The target was ketohydroxyglutarate aldolase from Actinomycetes, or possibly one domain of it: MTSPGERPVGWIVTVDEERTARLDEVVAELQAAGLRVNRVLTSLGMVHGRATEEQLEALRSVDGVVSVDREQEHRISPPDAEVQ

The starting antibody Fv, with its heavy (HC) and light (LC) chains each numbered sequentially, was: VH: QVQLPESGPRLVKPSETLSLTCSVSGESISSSNYLWTWIRQHPGKGLEWIGNIFYNGKTSYSPSLKTRLTISIDTSKNQFYLRLNSATAADTAVYYCARIHFDFGPSGGYGYYIDVWGQGTTVTVSS VL: DIVMTQSPLSLPVTPGEPASISCRSSQSALNIIREESRDWYLQKPGQSPQLLIYLESNRASGVPDRFSGSGSGTYFTLKISRVEAEDVGVYYCMQSLHDRLTFGQGTKVEIK

The two are predicted to dock like this:
């Protein structure tokens, strides 16, 4: 469910070390807060996904989340792109 | 522009610790969009992943090396490190540091790829 | 644990001819494209490896369109439509799954 009028963007969620053993619980809470999960990096305690900027504070409020960082815009054009 | 020179001793005696430094230049190591990785290549052989580190210090290690392996990071020096204990001749290889980039691909997929490689440094473990 | 089987391991070619390299992952990733990536890297003689194809079919910046990638099931394939002399080197497939990386053994492409 996408919020009306907003585009999802990429987020990188870092989870507290003590919560890494139960990362599945944190992932479930992130999903409930609106994160569409793309990848879980279990040993690193990281969850990558998409959400709107409006959802950022809900993601940050999930217990065990240390940081939520926006995926940086790529500094180079997409591979095989002719646009700079 | 981004460069990842490896440095450290070229010759290591058996049973000693292999230690390498990757000095990241041209950007900050403290980016949430990157992982920093070590990869090695044995003489005449292919590539072998060693392990990753995120700038907060969390690591992921190859299971075959895990018991001897420590990867660490110093964000104030913009460097990350490899320590491999109890070296043997089987650890003789070219060692690369490299950067893994997280990216959402053009088709909506999720990218997780090595986009920058160091030049490599040869370490010989003399038996 | 993932085992990557790359075929062939040695590929002598004549310039202008097509080439095809395949990789098979021992672990099926049927619906886990979201939790894995499949890439190709090229190591030219005397150089470090460089990214060629990521996410099975996307060419990295500056990679000529004679290179293409595809995948199906546990297999993914790199094709070179017309091999050029500058394409010599060792090609590696790589699968990343969660936070682990596994390389194939490499395919040495050389002019015969």
């Amino acid at each position: 469910m996408t919020s009306p009028g907003e585009r999802p963007v990429g987020w990188i969620v870092t989870v507290d070390e003590e919560r890494t053993a139960r990362l599945d619980e944190v992932v479930a809470e992130l999903q409930a807060a609106g994160l569409r999960v793309n990848r879980v990096l279990t040993s690193l305690g990281m969850v990558h996904g998409r959400a709107t900027e409006e959802q950022l504070e809900a993601l940050r409020s999930v217990d065990g989340v240390v940081s939520v960082d926006r995926e940086q815009e790529h500094r180079i054009s997409p591979p095989d792109a002719e646009v700079q | 522009q981004v460069q990842l020179p490896e440095s450290g001793p070229r010759l290591v005696k058996p049973s000693e610790t292999l230690s390498l430094t990757c000095s990241v230049s041209g950007e900050s190591i403290s980016s949430s969009n990157y992982l920093w990785t070590w990869i090695r290549q044995h003489p005449g052989k292919g590539l072998e992943w060693i392990g990753n580190i995120f700038y907060n210090g969390k690591t992921s290690y190859s299971p075959s090396l895990k018991t001897r392996l420590t990867i660490s990071i110093d964000t104030s020096k913009n460097q990350f490190y490899l320590r491999l204990n109890s070296a043997t001749a089987a650890d003789t290889a070219v060692y690369y540091c490299a950067r893994i980039h997280f990216d959402f691909g053009p088709s909506g997929g999720y990218g997780y790829y090595i986009d920058v490689w160091g030049q490599g440094t040869t370490v010989t473990v003399s038996s | 644990d993932i085992v990557m089987t790359q075929s062939p391991l040695s590929l002598p070619v004549t310039p202008g001819e097509p080439a095809s390299i395949s990789c098979r992952s021992s672990q099926s990733a049927l619906n886990i494209i979201r939790e894995e990536s499949r890439d190709w890297y090229l190591q030219k003689p005397g150089q470090s490896p460089q990214l060629l194809i990521y996410l099975e079919s996307n060419r990295a910046s500056g990679v000529p369109d004679r290179f293409s990638g595809s995948g199906s099931g546990t297999y993914f394939t790199l094709k070179i439509s017309r091999v050029e002399a500058e394409d010599v080197g060792v090609y590696y497939c790589m699968q990343s799954l969660h936070d682990r990386l596994t390389f194939g053994q490499g395919t040495k492409v050389e002019i015969k």

Every structure and every effect on binding reported here came from computation rather than experiment.

HC Tyr112Phe, in CDR-H3, gave a better predicted binder. The tyrosine had rested against target Arg39 and Leu41, whereas the phenylalanine kept only Arg39. The pose shifted: HC Ser32 and Asn56 gained hydrogen bonds to the target's Arg70 backbone and Thr14, respectively, while HC Tyr110 left target His48. The hydroxyl may have been a poor fit at this site. This mutant became the parent sequence.

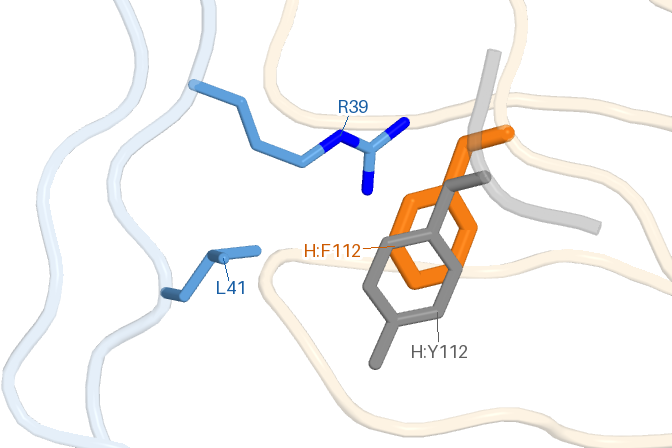
HC Tyr112Phe is shown with the old side chain in gray, the new one in orange, and target Arg39 and Leu41 in blue. In every panel, a dashed line is a polar contact in that particular model; the text follows the consensus of the predictions, so the two can differ.

With HC Phe102Pro, also in CDR-H3, the antibody was a far poorer predicted binder. Phenylalanine had lain against target Ile12 and His48, but the mutant could not be placed reliably. Proline's short ring and constrained backbone probably suited neither that surface nor the loop.

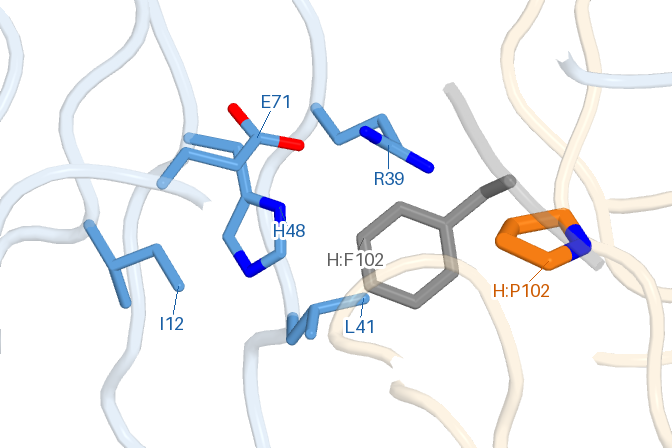
HC Phe102Pro is shown near target Ile12, Leu41 and His48.

HC Phe112Glu produced a much poorer predicted binder, with no dependable model of the complex. Although glutamate might seem a natural partner for target Arg39, the phenylalanine's contribution there had been packing, which a charged carboxylate apparently could not replace.

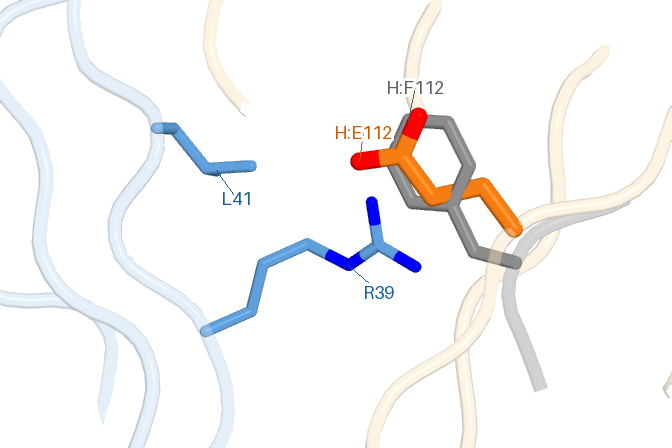
HC Phe112Glu is overlaid on the parent's pose beside target Arg39 and Leu41.

The CDR-L3 mutant LC Asp99Trp was a far poorer predicted binder. Aspartate had hydrogen-bonded to the backbone of target Thr42, Ser43 and Leu44, and to the Ser43 side chain. A carboxylate suits the exposed amides at the start of a helix, and a bulky indole cannot serve that role, which may explain why no convincing pose emerged.

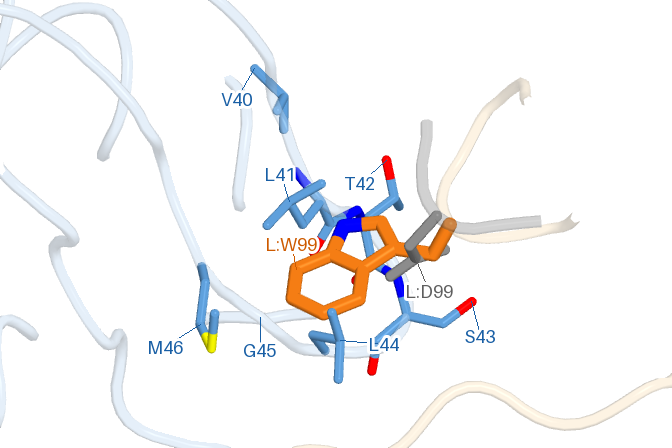
LC Asp99Trp is overlaid on the parent's pose near target Thr42, Ser43 and Leu44.

HC Phe102Tyr yielded a much poorer predicted binder, and its placement on the target was uncertain. Only a hydroxyl had been added to the ring that met target Ile12 and His48, suggesting little room for a polar tip on a rigid side chain.

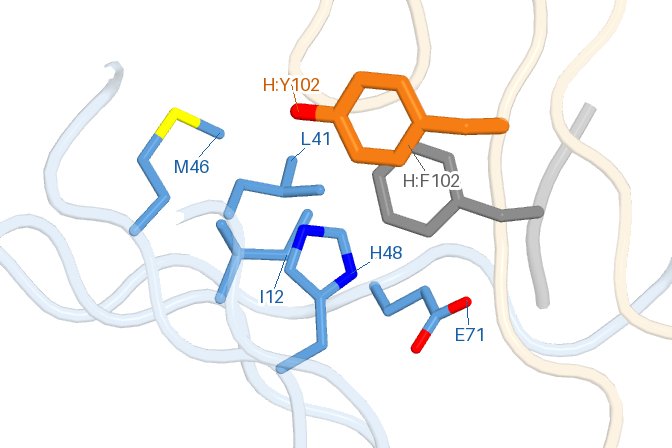
HC Phe102Tyr is shown near target Ile12, Met46 and His48.

Combining HC Asp103Leu, LC Ser96Val and LC Asp99His gave a poorer predicted binder in a different pose. In CDR-H3, leucine traded a hydrogen bond to target His74 for packing against His74 and Pro79. In CDR-L3, valine lost the serine's marginal contact with target Arg39, while histidine bonded to target Ser43 but lacked the aspartate's backbone bonds. That loss was a plausible cost, although the mutations could not be judged separately.

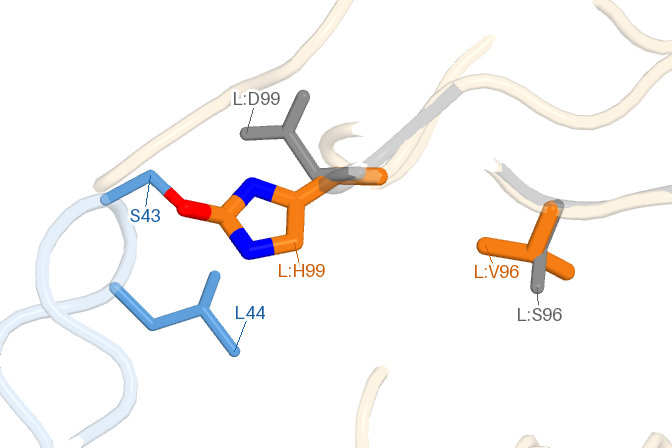
LC Asp99His and Ser96Val are shown with target Ser43 and Leu44, the parent overlaid on the new pose.

A better predicted binder resulted from HC Phe102Met. Methionine kept the contact with target Ile12 and gave up that with His48, so added contacts did not explain the gain. A flexible, nonpolar chain may have fitted this surface more easily than the rings tried there. The mutation was carried into the parent sequence.

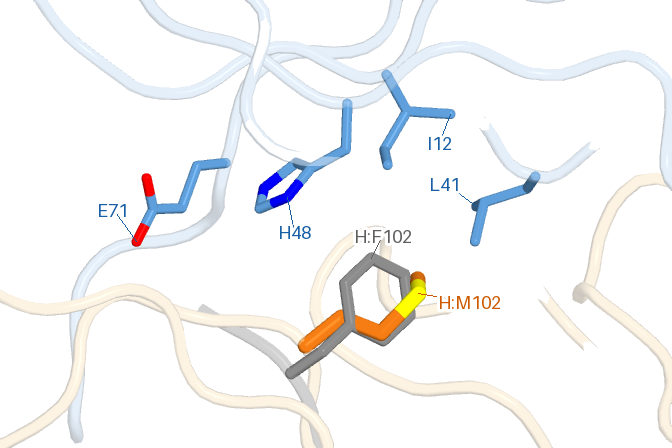
HC Phe102Met is shown near target Ile12 and His48.

The CDR-H3 mutant carrying HC Phe104Tyr, Tyr110Phe and Phe112Tyr was a far poorer predicted binder. HC Tyr104 gained a hydrogen bond to target Asn38 but left Gly10, HC Phe110 kept its packing but lost a hydrogen bond to target Arg39, and HC Tyr112 regained target Leu41. Elsewhere, LC Asp99 lost its bond to the target's Thr42 backbone. No single mutation could be blamed from this mutant alone.

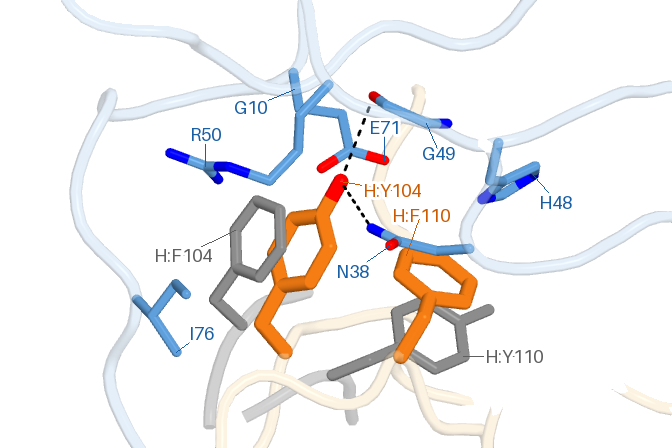
HC Phe104Tyr and Tyr110Phe are shown with target Gly10, Asn38, His48 and Arg50, the parent overlaid on the new pose.

LC Ser96His made the antibody a much poorer predicted binder. Histidine hydrogen-bonded to target Arg39, which serine had only grazed, but the pose moved, and LC Ser37 and Asp99 lost their bonds to target Arg39 and the Thr42 backbone, respectively. The larger residue seemed to gain its own bond at its neighbours' expense.

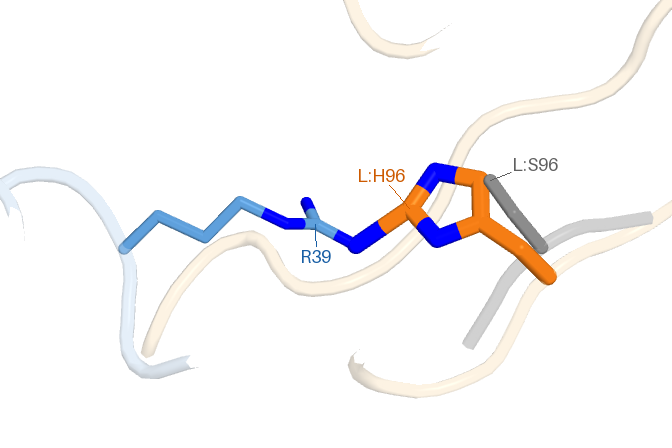
LC Ser96His is shown with target Arg39, the parent overlaid on the new pose.

HC Gly108Asp, in CDR-H3, gave a far poorer predicted binder. Neither residue made lasting contact with the target, so any effect was presumably indirect, perhaps through loop shape. Some contacts appeared elsewhere, while HC Tyr55 and Asn56 lost hydrogen bonds to target Asp69 and Thr14, respectively.

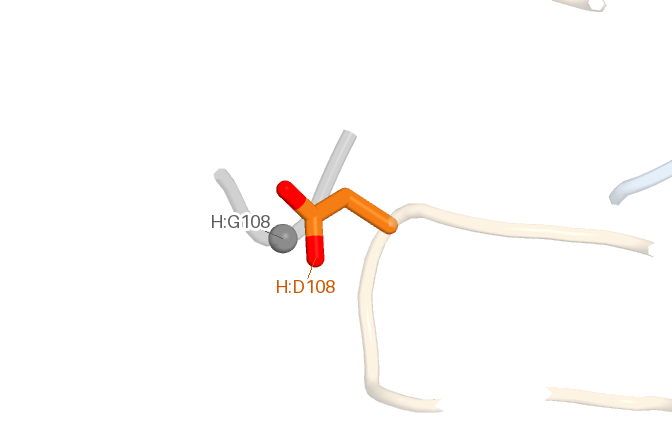
HC Gly108Asp is shown with no target residue close enough to be drawn.

The reversion HC Phe112Tyr was, on its own, a much poorer predicted binder. Tyrosine again reached target Leu41 as well as Arg39, so a wider contact was not necessarily a more favourable one. The hydroxyl, which found no hydrogen-bond partner on the target, again appeared to be a liability.

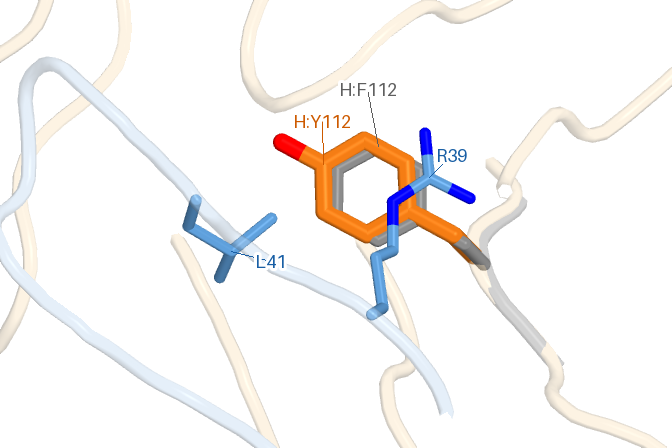
HC Phe112Tyr is shown with target Arg39 and Leu41, the parent overlaid on the new pose.

HC His101Gln was about as good a predicted binder as the parent sequence. Neither side chain consistently touched the target from this CDR-H3 position, and the mutation was not retained.

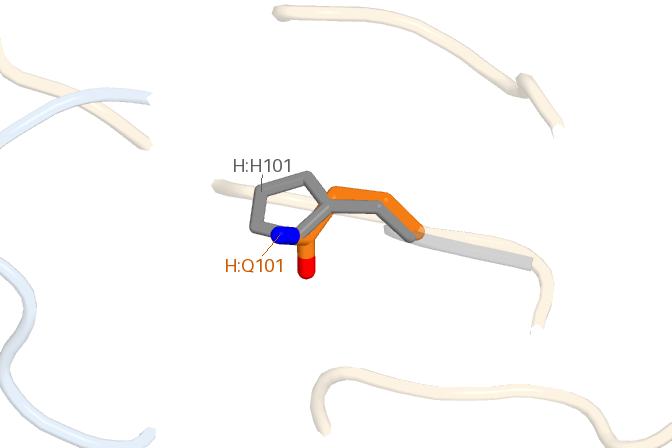
HC His101Gln is shown with the parent overlaid on the new pose and no target residue near enough to be drawn.

Together, HC Ser32Asn, Lys58Arg and Gly108Asp produced a better predicted binder. In CDR-H1, asparagine kept the serine's bond to the target's Arg70 backbone, added hydrogen bonds with Gln72, and packed against Ile12 and Glu71. In CDR-H2, lysine had simply rested on target Thr14, Leu44 and Met46. Arginine, whose guanidinium can donate hydrogen bonds in several directions, bonded to the backbone of target Val15, Leu44 and Gly45 and formed a salt bridge with Glu17.

HC Asp108 only brushed target Asn38 and Arg50, although the nearby CDR-H3 backbone gained bonds to Arg50. Since that mutation had been unfavourable alone, either its companions outweighed it or its effect depended on them. Individual credit could not be assigned, and all three entered the parent sequence.

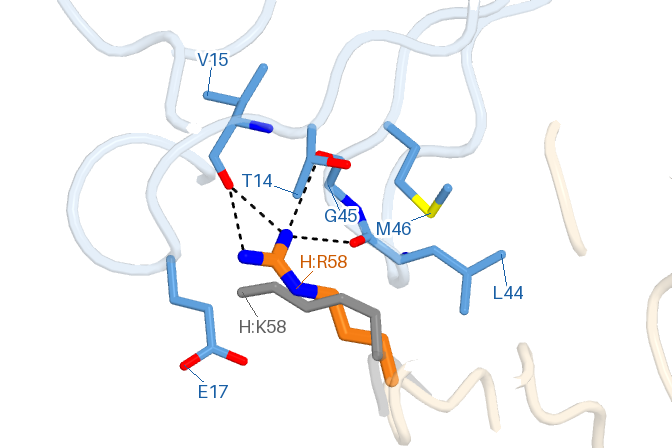
HC Lys58Arg is shown near target Val15, Glu17, Leu44 and Gly45.

HC Phe104Thr, HC Tyr110Phe and LC Ser96Tyr jointly gave a far poorer predicted binder. Threonine made hydrogen bonds to target Arg50 and Glu71 but gave up the ring's packing on Gly10, Ile12 and His48. HC Phe110 kept target Arg39 while leaving Asn38 and His48, and LC Tyr96 replaced hydrogen bonds to Arg39 with packing. The backbone of HC Ser107 and Gly109 also released target Arg50. The new polar contacts apparently could not offset these combined losses.

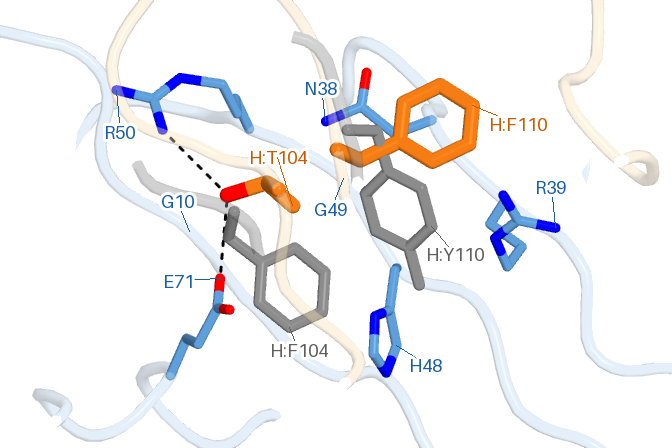
HC Phe104Thr and Tyr110Phe are shown near target Gly10, Asn38, Arg39, His48 and Arg50.

LC Glu35Gln, in CDR-L1, was neither a better nor a poorer predicted binder to any clear degree. Glutamate had lain against target Val40, whereas glutamine met Arg39 and bonded to it through its backbone. LC Ser96 lost a similar bond, so the changes may have cancelled. The parent sequence was kept.

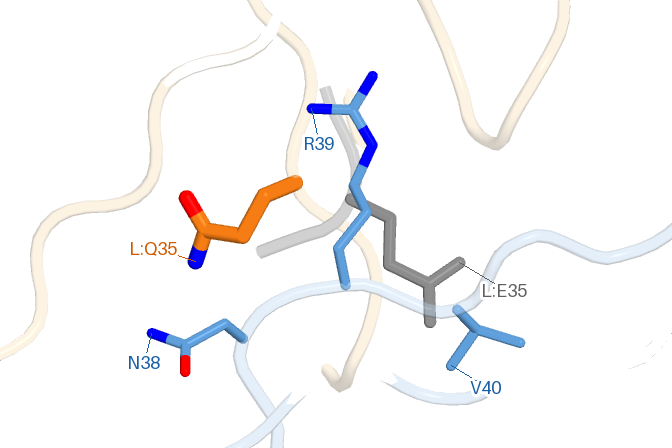
LC Glu35Gln is shown near target Asn38, Arg39 and Val40.

With HC Ser30Ala, predicted binding was essentially unchanged. Both residues only skimmed target Gln72 from CDR-H1, suggesting that the serine hydroxyl contributed little. The alanine was not adopted.

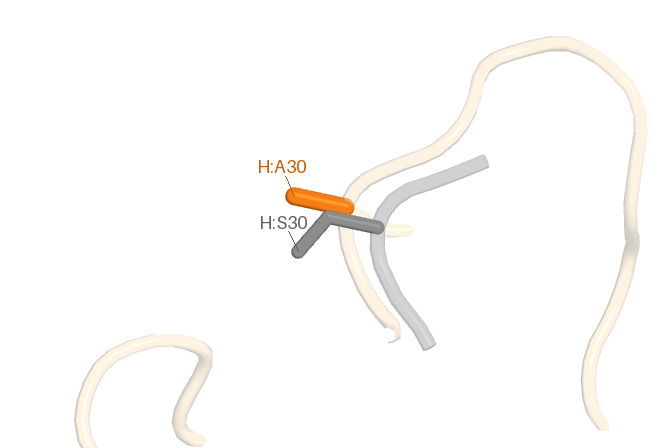
HC Ser30Ala is shown with no target residue within drawing range.

The combination of HC Ser107Thr, HC Phe112Val and LC Arg34Gln was a poorer predicted binder. HC Thr107 disengaged from target Arg50, as did the HC Gly109 backbone. Valine still met target Arg39, though with a smaller side chain, and the CDR-L1 residue remained peripheral, moving from target Asn38 to Val40. The lost bonds and the missing ring were both plausible causes.

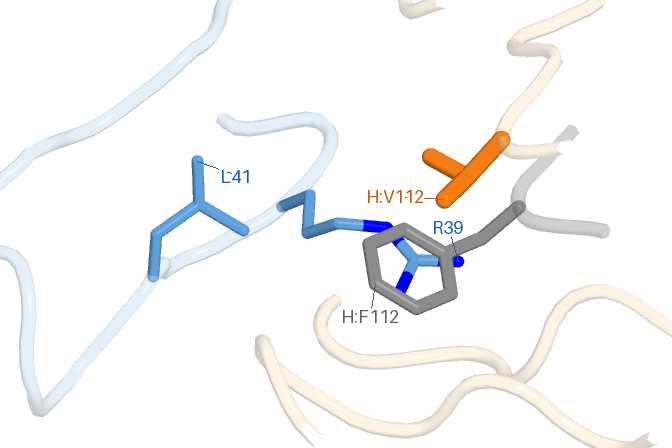
HC Phe112Val is shown beside target Arg39 and Leu41.

HC Ser30Arg proved a comparable predicted binder to the parent sequence and was not carried forward. Like serine, arginine scarcely reached target Gln72. A salt bridge appeared between HC Asp108 and target Arg36, as did a bond from LC His98 to the target's Val40 backbone, without evident benefit.

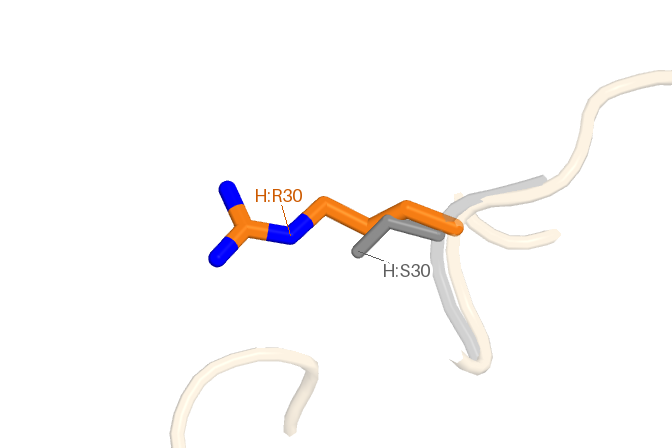
HC Ser30Arg is shown with no target residue near enough to appear.

The best design overall carried HC Ser32Asn, Lys58Arg, Phe102Met, Gly108Asp and Tyr112Phe with an unchanged LC. It had a confidently modelled interface and was a far better predicted binder than the starting antibody.

Its sequence was: VH: QVQLPESGPRLVKPSETLSLTCSVSGESISSNNYLWTWIRQHPGKGLEWIGNIFYNGRTSYSPSLKTRLTISIDTSKNQFYLRLNSATAADTAVYYCARIHMDFGPSDGYGFYIDVWGQGTTVTVSS VL: DIVMTQSPLSLPVTPGEPASISCRSSQSALNIIREESRDWYLQKPGQSPQLLIYLESNRASGVPDRFSGSGSGTYFTLKISRVEAEDVGVYYCMQSLHDRLTFGQGTKVEIK

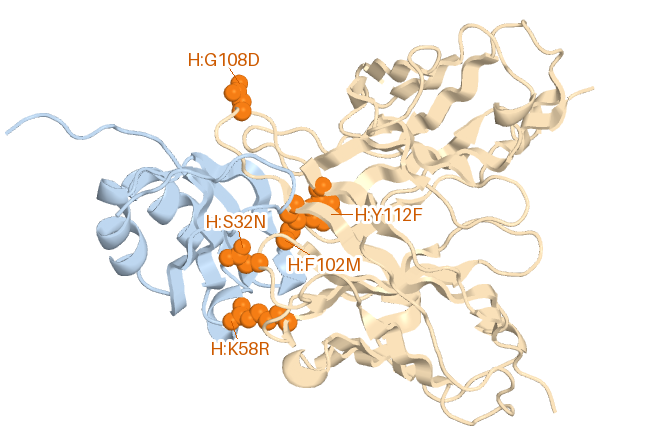
The final complex is shown with the target in pale blue, the antibody in pale orange and the mutated side chains as orange spheres.

For this target, the predictions favoured nonpolar packing from CDR-H3: a flexible methionine at HC 102, near target Ile12 and His48, and phenylalanine at HC 112, against target Arg39. HC Phe104 and Tyr110 covered the adjoining strands, although their replacements were tested only in combinations. Around this core, the favoured residues bonded to the target's backbone: LC Asp99 at Thr42 to Leu44 and, as part of a joint gain, HC Asn32 at Arg70 and Gln72 and HC Arg58 at Val15, Leu44 and Gly45, with a salt bridge to Glu17. A small serine at LC 96 suited target Arg39, and the CDR-H3 backbone held target Arg50.

The predictions disfavoured tyrosine at HC 102 or 112, proline at HC 102, glutamate at HC 112, bulky residues at LC 96 or 99, and HC Gly108Asp on its own. The substitutions tried at HC 30, HC 101 and LC 35 made little difference.